The target was the archaeal 50S ribosomal protein L24e, a component of the large ribosomal subunit. The site lay in its N-terminal part, across a set of strands and the adjoining loops, and the binder was a 125-residue nanobody. All structures and binding effects described here were model predictions, not experimental findings.

Target sequence: MPKCTFCGNELTKGTGKMFVHTSGKIDFFCSSKCEKNMLELKRKPLNVRWTQEYRREHKKGINIEAKAESGTEQKAQPKSSGGKK

Starting nanobody: QVQLVESGGGSVQAGGSLRLSCAASGNLSSWAIMGWFRQGPGKEREGVASIIIWFGNPYYTDSVKGRFTISQDNAKNTIYLQMNSLKPEDTAMYFCAGSYDDDAYINRPESYAYWGRGTQVTVSS

Predicted starting complex, target first:
Amino acid sequence: MPKCTFCGNELTKGTGKMFVHTSGKIDFFCSSKCEKNMLELKRKPLNVRWTQEYRREHKKGINIEAKAESGTEQKAQPKSSGGKK
Amino acid sequence: QVQLVESGGGSVQAGGSLRLSCAASGNLSSWAIMGWFRQGPGKEREGVASIIIWFGNPYYTDSVKGRFTISQDNAKNTIYLQMNSLKPEDTAMYFCAGSYDDDAYINRPESYAYWGRGTQVTVSS
């Protein structure tokens, strides 16, 4: 079963959505929140604390804060409204 | 042990129809994407039609839209390609392909890890 391209959680049968880019790349989303984060806000999962990719890398002792390179997401710190997870 | 086996190829006059079948080993639901590619003499292998197994959504290259239909039958672990209004330009070796990996490009051969041996489709004018 596919995993959400953004948050990494497995999709539930009968739920979720997909988007196929003009390049052919397939993205799976468990919710509109994840779709918006990836496609509209252009956030990277590795830089977003509540994603499985972030948690997996942080749990391994990899310093994900140093990976906020190029800075395209630094002002897009998890929106203050989304804060308390 | 993973196998994809095509059948249904052959020769047909322009305007005719053929249905290709691809039997997959194991449960079809385990695949992320499956599809059909074709290769004419001296040409690069190109995508024809693909299906995202979880959602059942088909995707087609522009040259076959409206003429070809990809479908899946989970009970038979098979995908099909119904080819109608065939043209001589559709003449090619047709390959079934699949991948378990959901990190993929639907139209790129590199995203498909498993391939069948191919079945020849020849459309005469």

Residues were numbered sequentially along each chain, not by an antibody scheme. At the start, the nanobody's CDR2 lay against target M18, F28 and the loops around P2 and L11, while CDR3 ran along target S23 to I26. Each round was compared with the parent, the best design up to that point. All swaps were in the binder.

## Round 1

D103P+I106G+R108W altered CDR3. D103 had formed a salt bridge with target K25, I106 had packed against G24 and I26 with a backbone hydrogen bond to G24, and R108 had grazed S23. Against the parent, the variant was predicted to be a far poorer binder. It could not be placed reliably on the target. Proline removed a charge and glycine a hydrophobic side chain, and both may have disturbed the loop's shape.

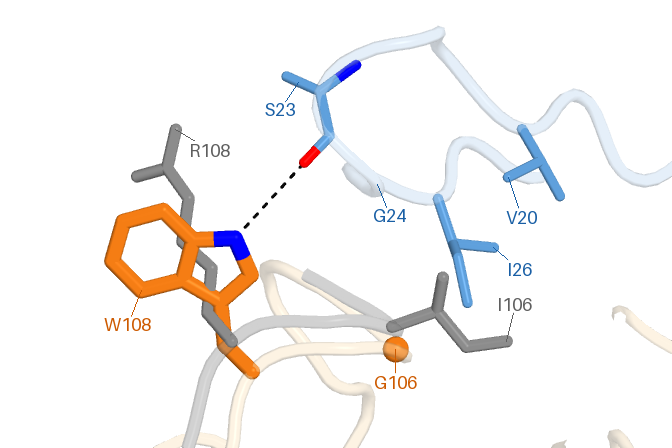
I106G and R108W near target V20, S23, G24 and I26, with old side chains gray, new ones orange and target residues blue. Throughout, dashed lines are the polar contacts of just the one model drawn; only those that persist from model to model count as bonds in the text.

## Round 2

I52S+A104Q+I106T changed CDR2 residue I52, which had rested on target M18, I26 and F28, along with A104 and I106, whose backbones had bonded to target I26 and G24. Predicted affinity was far lower than the parent's, and the binding geometry was uncertain. Placing polar groups against a hydrophobic surface was a plausible cause, though the swaps could not be separated.

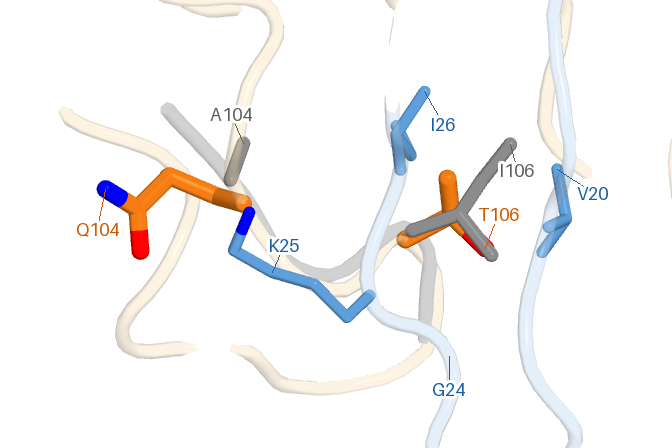
I106T and A104Q, overlaid on the parent's pose, near target V20, G24, K25 and I26.

## Round 3

F55Q replaced a CDR2 ring that had lain against target L11, G16, K17, M18 and F28. Following this swap, the target was expected to be bound far more weakly, and no convincing complex emerged. Glutamine probably could not replace the broad nonpolar face that phenylalanine offered this patch.

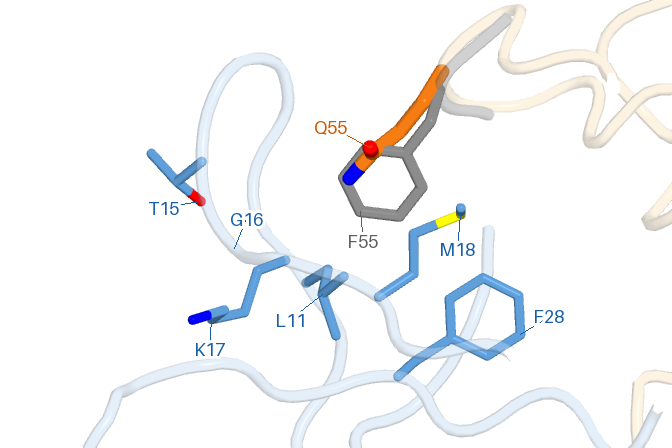
F55Q, overlaid on the parent's pose, near target L11, G16, K17, M18 and F28.

## Round 4

F55Y+Y105W+I106V+N107Y added a hydroxyl to the same ring and changed part of CDR3. Y105 had covered target S23, G24 and K25, I106 had met G24 and I26, and N107 had brushed S23 and G24. Relative to the parent, the set made a far poorer binder in the prediction, with no dependable placement. Like glutamine, tyrosine may have been too polar at position 55, but the CDR3 swaps could equally have been responsible.

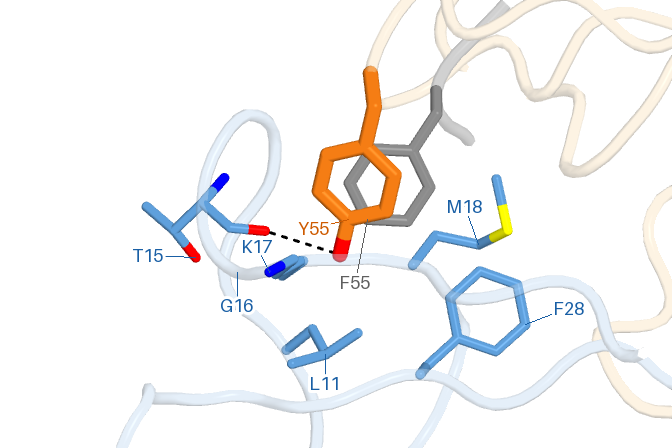
F55Y near target L11, G16, K17, M18 and F28.

## Round 5

I106Y enlarged the residue that had packed against target G24 and I26. Modelled binding was enhanced, and the variant became the parent. Y106 kept the backbone bond to G24 and now lay on V20 and G24, while binder N107 gained a hydrogen bond to the backbone of target S23. The ring may have helped seat this stretch of CDR3 against the target.

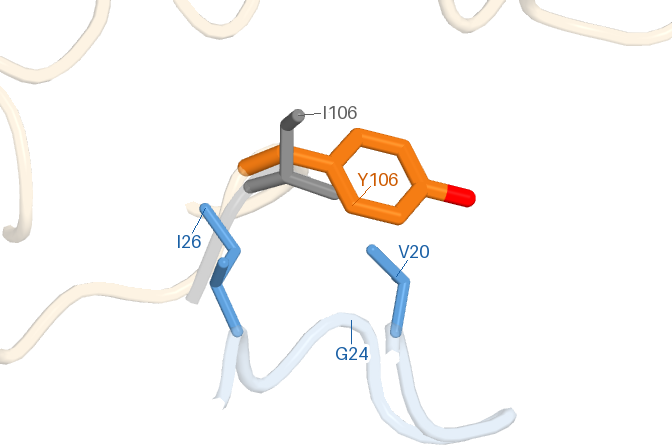
I106Y near target V20, G24 and I26.

## Round 6

I52M+W54L+Y105Q+Y106T changed I52, on the target's M18, I26 and F28, and W54, which had spanned M1, P2, L11, T12 and K13. It also removed both tyrosines beside target G24. With these swaps, computed affinity fell steeply, and the model found no settled arrangement. Losing three aromatic side chains at once probably cost too much packing surface.

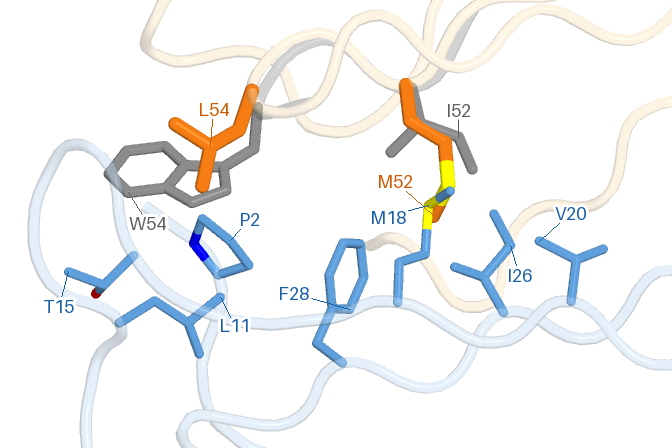
W54L and I52M, overlaid on the parent's pose, near target P2, L11, M18, I26 and F28.

## Round 7

A32I+G56R+D102N changed A32 in CDR1 and G56 in CDR2, neither in regular contact with the target, and D102, which had touched target P2 and F28 and bonded to the K3 backbone. Against the parent, the variant was predicted to be a better binder, and it was carried forward. I32 reached P2 and F28, N102 kept the hydrogen bond and packed against K3 and F28, and R56 made no lasting contact. Added hydrophobic packing from CDR1 was a likely contributor, although this round did not isolate it.

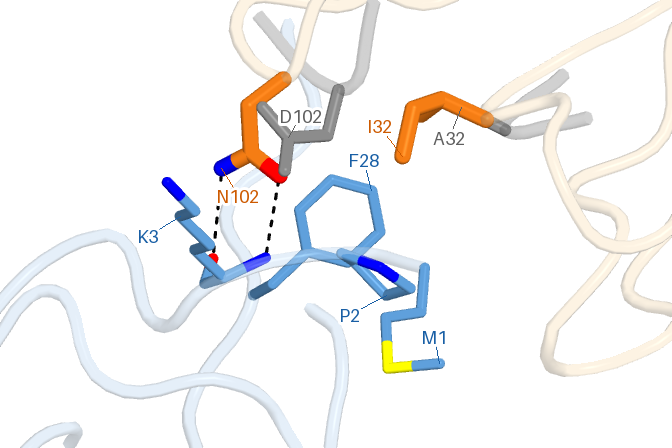
D102N and A32I near target M1, P2, K3 and F28.

## Round 8

Y105R replaced a ring lying along target G24 and K25. Predicted affinity was similar to that of the parent, which was retained. Arginine touched the same residues, presumably through its long aliphatic stem. Binder S29 gained a backbone bond to target M1 while A104 lost its bond to I26, changes that may have offset each other.

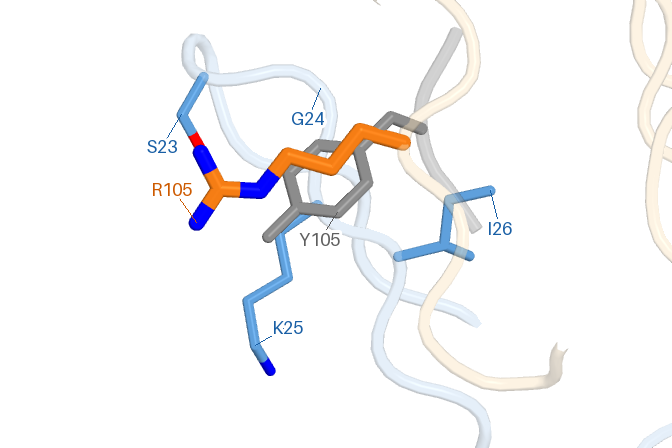
Y105R near target S23, G24, K25 and I26.

## Round 9

S30D+N102P+A104V changed S30, which had skimmed target M1, N102, bonded to the K3 backbone, and A104, bonded to I26. Following these swaps, the target was expected to be bound far worse than by the parent. D30 made no regular contact, V104 kept its backbone bond, and P102 only grazed I26 and F28. Proline, which cannot donate a hydrogen bond, lost the link to K3 and was the likeliest cause.

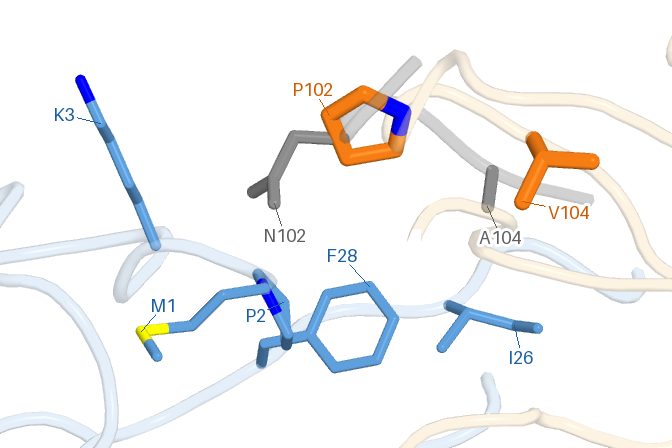
N102P and A104V near target P2, K3, I26 and F28.

## Round 10

I52R+Y105D+Y106F+R108E changed I52 on the M18, I26 and F28 patch, Y105 beside target G24 and K25, Y106, by then resting on V20 and I26, and R108 at the fringe near S23. Relative to the parent, this made a far poorer predicted binder, whose position on the target was unresolved. Burying arginine among hydrophobic side chains was probably costly, though the other swaps may have contributed.

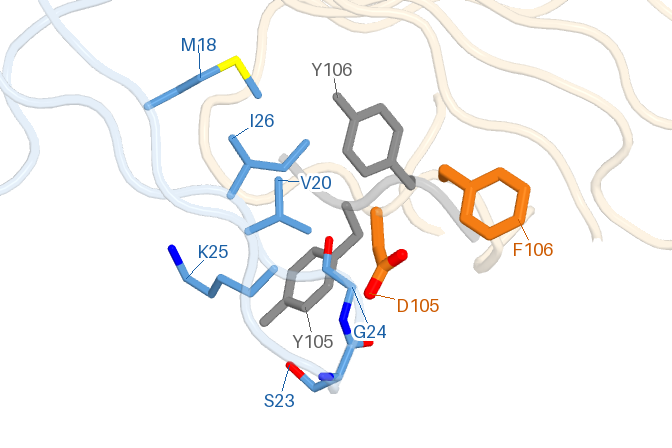
Y106F and Y105D, overlaid on the parent's pose, near target V20, G24, K25 and I26.

## Round 11

I32A+W54F+Y106I shrank I32, on target P2 and F28, W54, across M1, P2 and L11 to K13, and Y106, on V20 and I26. Modelled binding was diminished. F54 kept the tryptophan's partners and I106 packed against G24 and I26, but A32 no longer reached the target, and N102 stopped packing against K3. Thinner coverage around the target's N-terminus may have explained the decline.

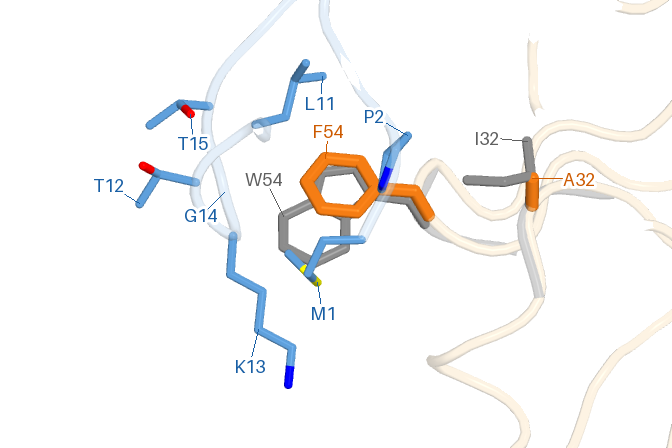
W54F and I32A, with the parent overlaid on the new pose, near target M1, P2, L11, T12 and K13.

## Round 12

A104L extended a residue that had engaged target I26 through its backbone. With this swap, computed affinity was preserved, and the parent stayed in place. Leucine kept the bond and added packing against I26 and F28. The contacts did not explain why this brought no gain.

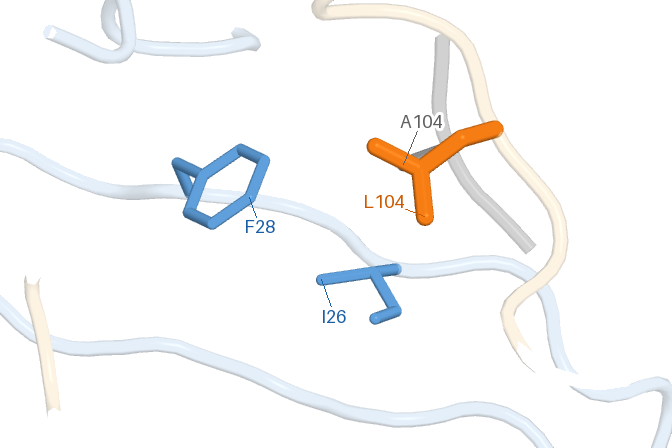
A104L near target I26 and F28.

## Round 13

W54F+R56G+Y106I repeated two swaps from round 11, at the target's M1 to K13 loops and at V20 and I26, but kept I32 and removed the non-contacting R56. The variant was predicted to bind about as well as the parent and was not adopted. F54 again kept its partners, G56 stayed clear, and I106 covered V20, G24 and I26. Assuming position 56 mattered little, the contrast with round 11 pointed to I32 as valuable. It also suggested that tyrosine at 106 was not essential in this background.

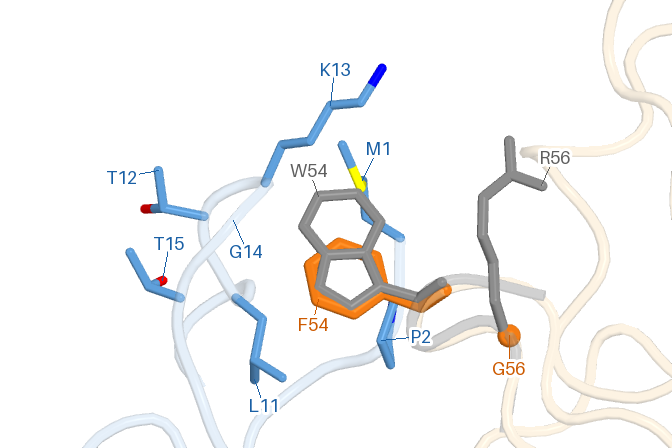
W54F and R56G near target M1, P2, L11, T12 and K13.

## Round 14

W54F+Y59Q+N102Q+D103N changed W54 on the same loops, Y59, which had lost its initial contact with target M18 and V20, N102 at K3 and F28, and D103, paired with K25. Predicted affinity was higher, and this variant became the parent. F54 retained its contacts, Q59 reached V20, and the longer Q102 added P2 while keeping the K3 backbone bond. N103 replaced the salt bridge with a hydrogen bond to K25. The extra reach at 59 and 102 may have helped, but no swap could be credited alone.

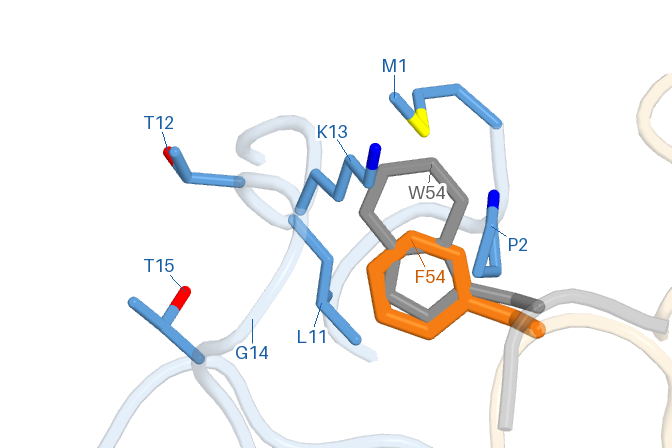
W54F near target M1, P2, L11, T12 and K13.

## Round 15

I32Y+I52W+N57I changed I32 on target P2 and F28, I52 on M18, I26 and F28, and N57 on M18. Following these swaps, the target was expected to be bound far more weakly, and no trustworthy complex was obtained. Two bulky rings converging on F28 may have overcrowded the space that the isoleucines had filled.

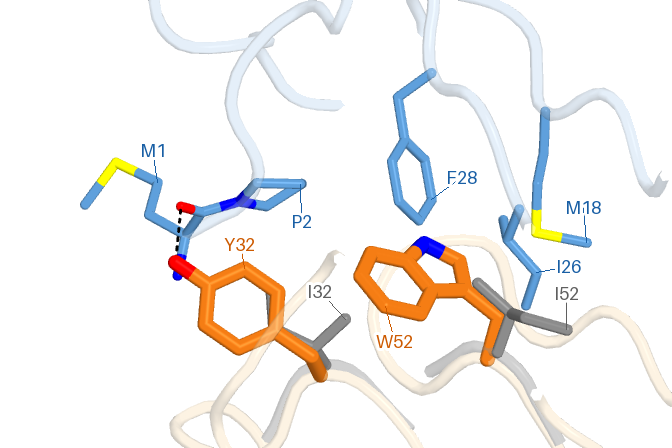
I52W and I32Y near target P2, M18, I26 and F28.

## Round 16

F54L+N103F+Y105H+Y106F changed F54 on the target loops, N103 bonded to K25, Y105 along S23 to K25, and Y106 on V20 and G24. Relative to the parent, the set made a poorer binder in the prediction. L54 lost T12 and K13, F103 made no regular contact, and H105 lost S23, while F106 kept the tyrosine's contacts. The hydrogen bonds from binder A104 to I26 and N107 to S23 also vanished, suggesting that both CDRs had loosened.

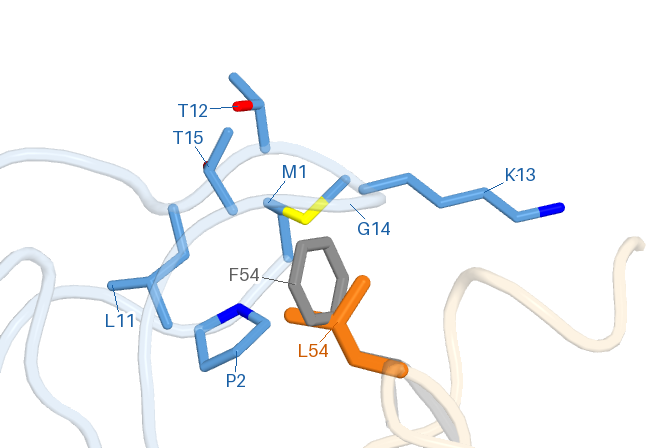
F54L near target M1, P2, L11, T12 and K13.

## Final design

The best design came from round 14 and was predicted to bind far better than the start, with a confidently modelled interface. It carried A32I+W54F+G56R+Y59Q+D102Q+D103N+I106Y.

Final nanobody: QVQLVESGGGSVQAGGSLRLSCAASGNLSSWIIMGWFRQGPGKEREGVASIIIFFRNPQYTDSVKGRFTISQDNAKNTIYLQMNSLKPEDTAMYFCAGSYDQNAYYNRPESYAYWGRGTQVTVSS

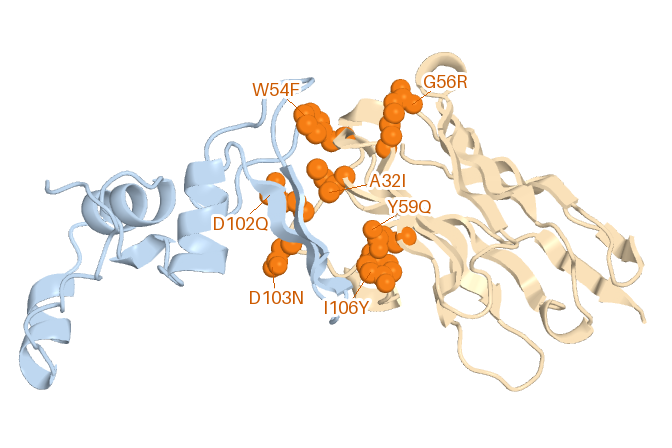
The final complex, with the target pale blue, the binder pale orange and side chains differing from the start as orange spheres.

The predictions favored hydrophobic cover of target M18, I26 and F28 and the neighboring P2 and L11. This came from isoleucines at binder positions 32 and 52, phenylalanine at 55, and an aromatic ring at 54, where either tryptophan or phenylalanine served. N57 and Q59 bordered this patch at M18 and V20.

In CDR3, the favored designs had a residue at 102 that hydrogen-bonded to the target K3 backbone and a polar partner for K25 at 103, not necessarily charged. Binder 104, 106 and 107 bonded to the backbone at target I26, G24 and S23. Position 106 suited a large hydrophobic side chain reaching V20, tyrosine in the best design. Position 104 accepted alanine or leucine, and 105 tyrosine or arginine.

The predictions disfavored glutamine at 55 and, on the weaker evidence of combined swaps, every tested replacement of I52, alanine or tyrosine in place of I32, leucine at 54, proline at 102 or 103, and small residues at 106.